The target is a GAF domain-containing protein from an unclassified Sphingomonas: MGVSYFSPPPTGANEAERERAVIESGAIDARGDTVLGTICVELCRQVRGKAALLSILYGETQYVIAAHGFAIGAYSRKNSLSGHALYADDDLFVVPDLAADKRFAENPWVNGEVARFRFYTASLIRPHGRLPVGVISVLDDKPRPSISPAEREVMLAAAADMAARIVQISQDRNTAPVPD

The starting design is a 75-residue minibinder: MVEIRIDREAGTLSMTFSDGGRAILFNKSGNLSTAKPAYAKSEEEVDRSIASGELLQPEVRERLREAWEEYKRSR

Target residues are labelled as such throughout; all others belong to the binder. The binder's third strand pairs with the backbone of target Ala74 and Ser76, laying Ala23 and Leu25 against target Tyr75. Phe17, on the second strand, meets a hydrophobic patch of target Pro108, Trp109 and Val114. Binder loops reach target Tyr63, Asn79 and Glu113, while the first helix touches target Arg31, Gly69 and Ala71.

Nothing here is measured in a lab: structures and outcomes alike are computed predictions.

## Candidate 1

The effect of changing phenylalanine 17 to valine, leucine 32 to asparagine and serine 49 to methionine is that predicted binding gets much weaker. No reliable bound structure emerges, so the cause is uncertain. Valine may be too short to cover the patch around target Trp109. The starting sequence remains the working design.

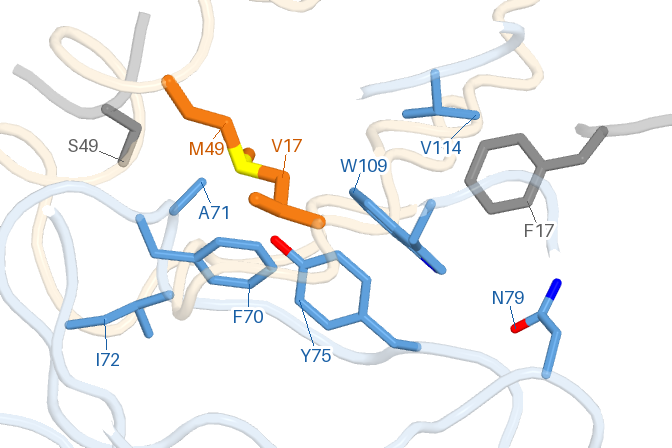
Phenylalanine 17 to valine and serine 49 to methionine, overlaid on the earlier pose near target Trp109 and Ala71, with old side chains gray, new ones orange and target residues blue. Only one of the repeated predictions is pictured each time, with dashes for its possible hydrogen bonds; the discussion ignores those that don't recur across predictions.

## Candidate 2

With valine 2 to isoleucine, leucine 25 to glutamine and threonine 34 to serine, the binder should bind far less avidly than the working design. It cannot be placed on the target with confidence. One plausible cost is putting a polar amide where Leu25 lies against the ring of target Tyr75.

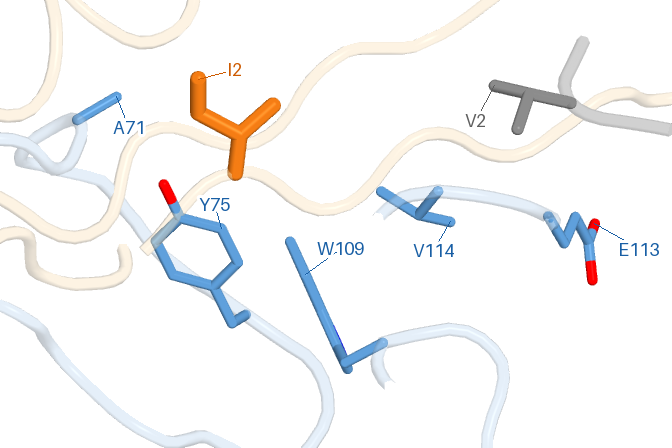
Valine 2 to isoleucine, overlaid on the earlier pose near target Glu113 and Val114.

## Candidate 3

With proline 37 to aspartate and tyrosine 39 to phenylalanine, predicted binding stays about level. Both loop positions gain contact with target Tyr63, and Phe39 also reaches target Ile72. Glu45 loses its salt bridge to target Arg31, perhaps cancelling the gain. Neither change is kept.

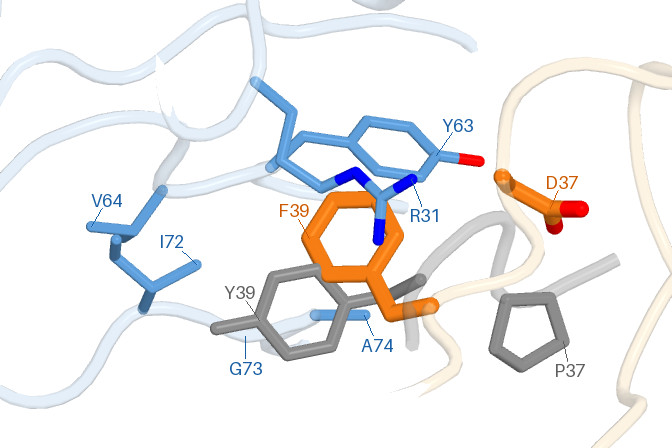
Tyrosine 39 to phenylalanine and proline 37 to aspartate, with target Arg31, Tyr63 and Ile72.

## Candidate 4

Changing serine 49 to isoleucine and serine 52 to methionine is expected to reduce affinity. In the first helix, position 49 still touches target Ala71, while position 52 shifts from target Gly69 to target Phe70 and Ala71. Larger hydrophobic groups may fit this helix face poorly.

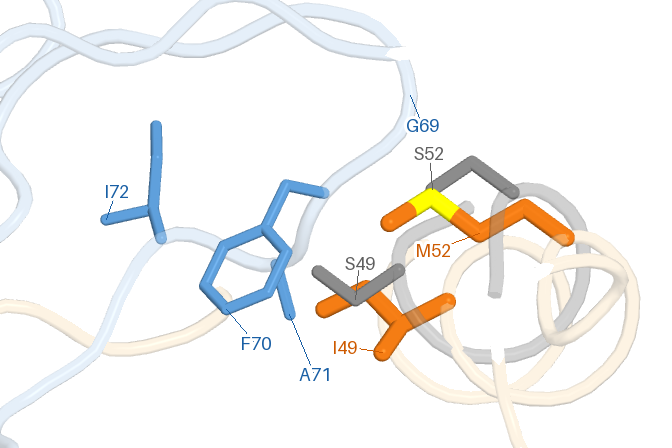
Serine 52 to methionine and serine 49 to isoleucine, with target Gly69, Phe70 and Ala71.

## Candidate 5

The sequence carrying alanine 35 to glycine and lysine 41 to alanine is predicted to bind more tightly. Loop position 35 has no stable target contact either way, and Ala41 gives up the lysine's packing and hydrogen bond with target Ile72. However, Ser49 now bonds to that residue's backbone, and Leu32 settles against target Ile28 and Tyr63. The benefit may therefore come indirectly, from a repositioned loop. This becomes the working design.

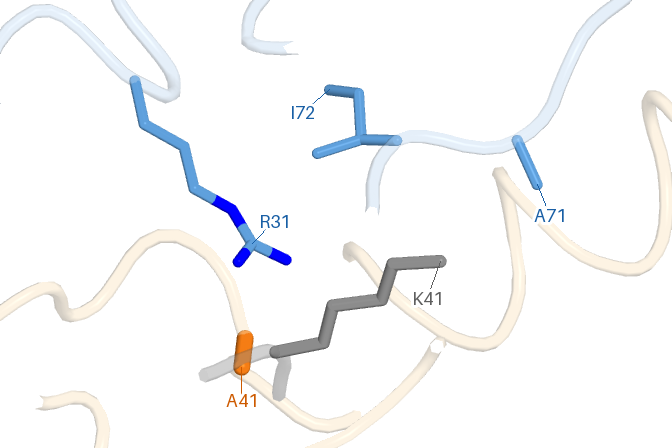
Lysine 41 to alanine, with target Arg31, Ala71 and Ile72.

## Candidate 6

Changing valine 2 to glutamate, glycine 20 to lysine and serine 49 to glutamine is expected to weaken binding. Gln49 keeps the hydrogen bond to target Ile72, but Glu2 loses valine's packing against target Glu113 and Val114. Repulsion may contribute, since Glu2 lies near target Glu113 and Lys20 near target Lys78.

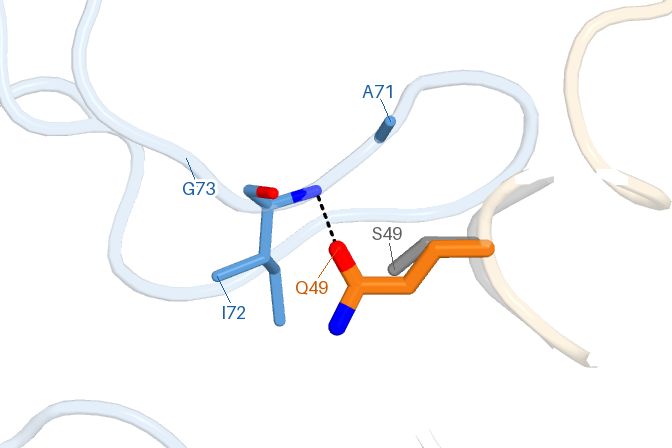
Serine 49 to glutamine, with target Ala71, Ile72 and Gly73.

## Candidate 7

With phenylalanine 17 to histidine, aspartate 19 to asparagine and leucine 32 to alanine, the binder should bind less avidly. His17 bonds to target Glu113 but leaves target Trp109 and Val114, and Ser18 loses its own bonds to that glutamate. Ala32 gives up the packing against target Ile28 and Tyr63, while Asn19 still bonds to target Asn79. Lost hydrophobic cover is a plausible cause.

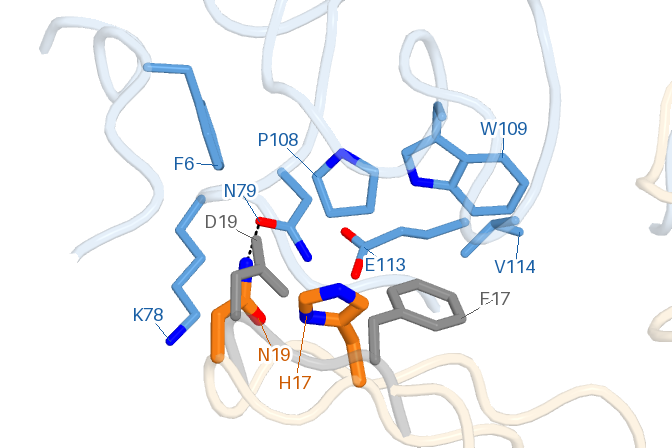
Aspartate 19 to asparagine and phenylalanine 17 to histidine, with target Asn79, Trp109 and Glu113.

## Candidate 8

With leucine 25 to methionine, lysine 36 to arginine and leucine 56 to glutamate, modelled binding drops sharply. Met25 only grazes target Tyr75, and Arg36 leaves target Asp29 to bond with target Tyr58. Glu56 brings a charge near the nonpolar target Val114 and Ala115. Any of these could contribute.

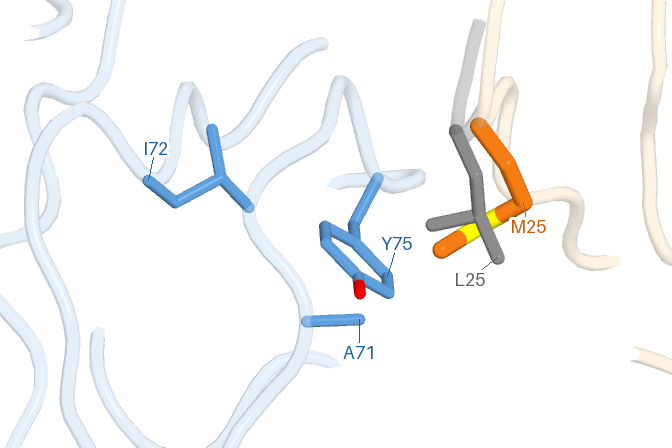
Leucine 25 to methionine, with target Ala71, Ile72 and Tyr75.

## Candidate 9

Changing phenylalanine 17 to tyrosine, arginine 22 to methionine and serine 49 to alanine is predicted to lower affinity. Tyr17 retains the hydrophobic patch, and Met22 keeps the backbone pairing with target Ser76. Ala49 has no hydroxyl to bond with target Ile72, which may explain the loss, as might burying the new tyrosine hydroxyl.

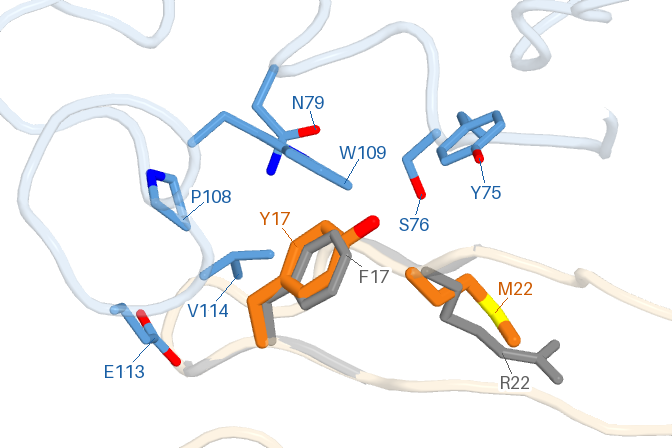
Phenylalanine 17 to tyrosine and arginine 22 to methionine, with target Ser76, Asn79 and Trp109.

## Candidate 10

The sequence with alanine 23 to tryptophan and alanine 40 to aspartate is expected to bind more loosely. Trp23 adds contacts with target Ala71 and Trp109 and a hydrogen bond to target Tyr75. Yet Leu25 comes off that tyrosine and Val2 off target Val114, suggesting that the large ring displaces its neighbours. Asp40 makes no lasting contact.

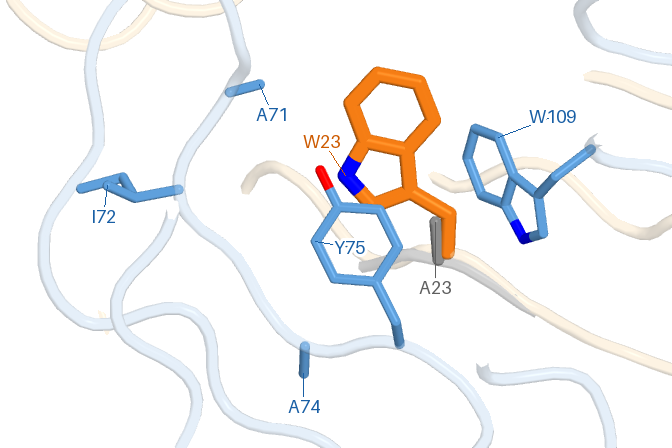
Alanine 23 to tryptophan, with target Ala71, Tyr75 and Trp109.

## Candidate 11

The result of changing serine 18 to histidine, alanine 40 to glutamate and serine 49 to tryptophan is that predicted binding gets weaker. His18 loses serine's side-chain bond to target Glu113. Trp49 bonds to the backbone of target Gly69 instead of target Ile72, and Glu40 only brushes target Arg31. The small hydroxyls may fit better than rings do.

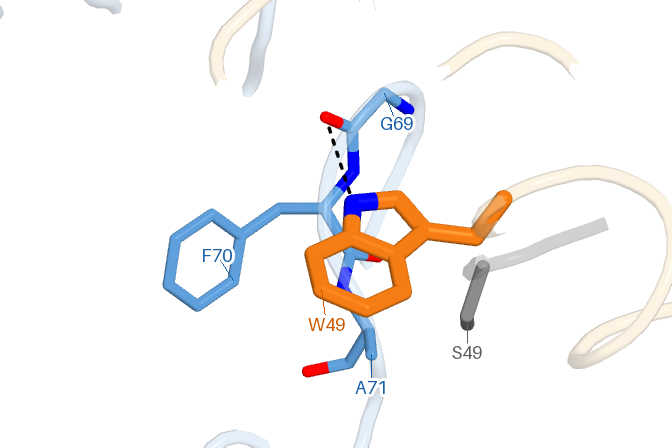
Serine 49 to tryptophan near target Gly69, Phe70 and Ala71, with the old binder overlaid on the new pose.

## Candidate 12

With leucine 32 to valine and serine 49 to isoleucine, the binder should hold the target less avidly. Valine appears too short to reach target Ile28 and Tyr63, and isoleucine's side chain cannot hydrogen bond to target Ile72. The contacts gained in candidate 5 disappear.

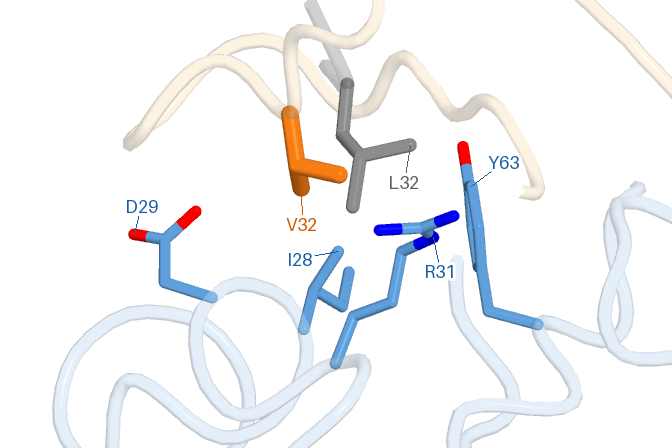
Leucine 32 to valine, with target Ile28, Arg31 and Tyr63.

## Candidate 13

With serine 18 to asparagine and aspartate 19 to valine, computed binding falls steeply. Asn18 loses the bonds to target Glu113, while Val19 abandons target Asn79 and Pro108 for target Glu113 and Val114. Contacts at Leu32 and Gln57 also suffer, suggesting that this polar loop helps align the whole binder.

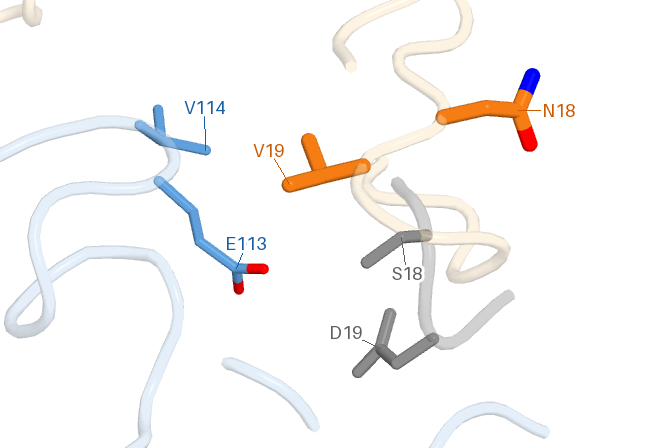
Aspartate 19 to valine and serine 18 to asparagine near target Glu113 and Val114, with the old binder overlaid on the new pose.

## Candidate 14

Changing phenylalanine 17 to methionine, serine 33 to proline and glycine 53 to alanine is predicted to boost affinity. Flexible, nonpolar Met17 covers the same patch as phenylalanine. Where serine only skims target Tyr58, Pro33 rests against target Ile28, Tyr58 and Tyr63, and may stiffen its loop. Ala53 makes only glancing contact. Proline offers the most visible explanation, though it is not tested alone. All three changes enter the working design.

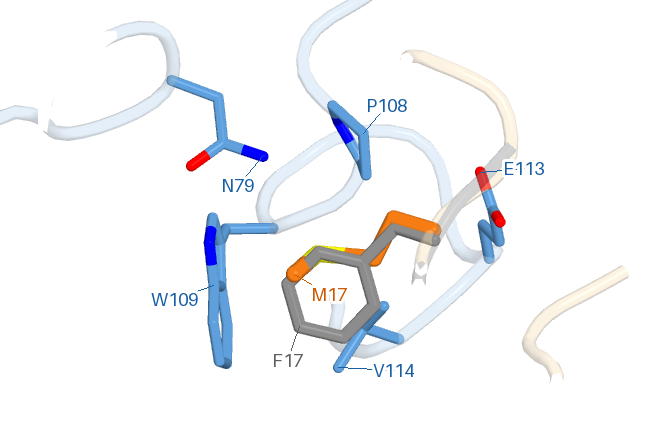
Phenylalanine 17 to methionine, with target Pro108, Trp109 and Val114.

## Candidate 15

The sequence with lysine 36 to alanine, tyrosine 39 to phenylalanine and glutamate 62 to arginine is predicted to bind about as tightly as the working design. Tyr39 has no stable contact at this stage, whereas Phe39 nestles among target Arg31, Tyr63, Val64, Ile65, Ile72 and Gly73. Losses may offset this: Ala36 leaves target Asp29, and Leu32 and Pro33 shed some packing. Arg62, in the second helix, does not engage the target. The changes are not kept.

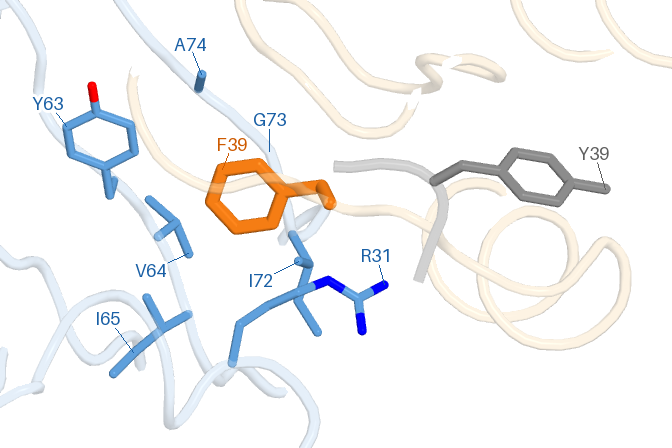
Tyrosine 39 to phenylalanine near target Tyr63, Ile65 and Ile72, with the old binder overlaid on the new pose.

## Candidate 16

Changing glycine 21 to serine, tyrosine 39 to phenylalanine and alanine 40 to proline is expected to strengthen binding. Phe39 fills the same largely nonpolar site, this time with Leu32 and Pro33 keeping their contacts. Pro40 meets target Ile72, and Ser21, on the third strand, adds a hydrogen bond to target Asn79. Since the earlier Phe39 candidates show no predicted gain, the accompanying changes appear to matter. This becomes the working design.

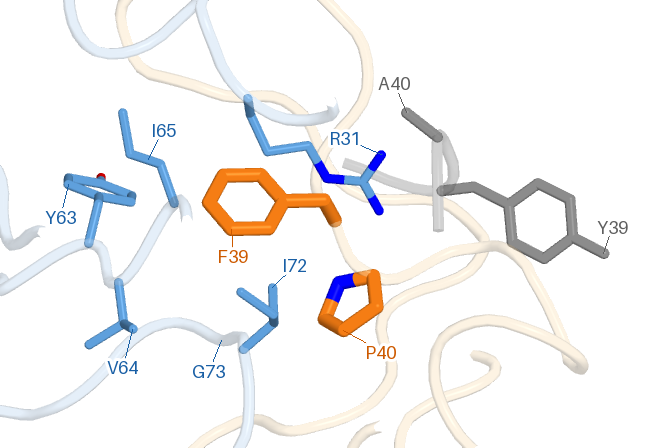
Tyrosine 39 to phenylalanine and alanine 40 to proline near target Tyr63 and Ile72, with the old binder overlaid on the new pose.

## Candidate 17

With arginine 22 to phenylalanine and glutamine 57 to phenylalanine, the binder should bind much less avidly. Both positions keep their backbone pairing, but Phe57 cannot replace glutamine's side-chain bond to target Gly112. Asp19 and Ser21 also lose bonds to target Lys78 and Asn79, respectively. New packing of Phe22 against target Tyr75 apparently cannot compensate.

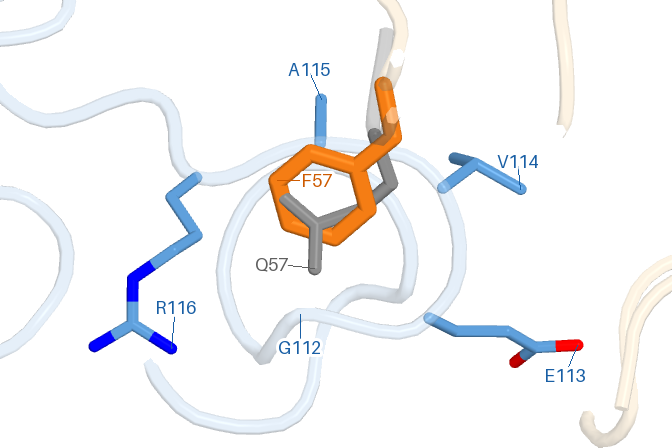
Glutamine 57 to phenylalanine, with target Gly112, Val114 and Arg116.

## What the target wants

The best design is candidate 16, which also carries the changes from candidates 5 and 14 and is predicted to bind far better than the start, with a confidently modelled interface: MVEIRIDREAGTLSMTMSDGSRAILFNKSGNLPTGKPAFPASEEEVDRSIASAELLQPEVRERLREAWEEYKRSR

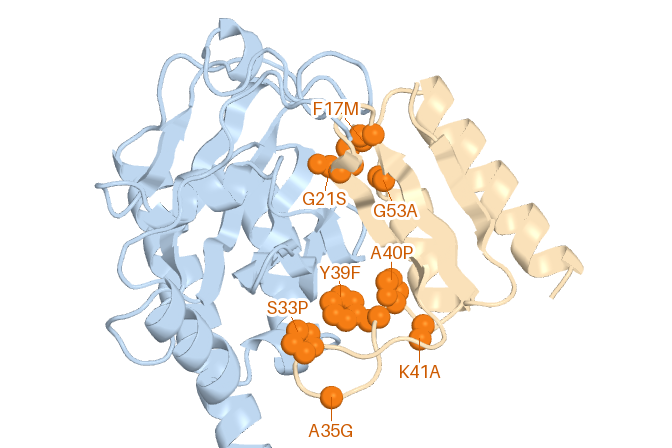
The final complex, with the target pale blue, the binder pale orange and side chains that differ from the start as orange spheres.

The predictions favor a strand paired with target Ala74 and Ser76, with small Ala23 and nonpolar Leu25 over target Tyr75. Around it, they favor hydrophobic side chains of suitable reach: methionine or phenylalanine at 17 for the patch around target Trp109, Val2 beside target Val114, Leu32 and Pro33 against target Ile28 and Tyr63, and Phe39 with Pro40 around target Ile72. Leu55, never varied, covers target Phe117.

The favored polar contacts are Ser18 to target Glu113, Asp19 and Ser21 to target Lys78 and Asn79, Ser49 to the backbone of target Ile72, and Gln57 to that of target Gly112. In the final model, Lys36 and Glu45 form salt bridges with target Asp29 and Arg31, respectively.

The predictions discourage shortening Leu32, putting polar groups at 17 or 25, and trading hydrogen-bonding side chains for bulk. Every candidate that replaces Ser49 fares worse, and extra contacts from a large ring are no assurance of a gain. Because all changes come in groups, these preferences for single positions remain inferences.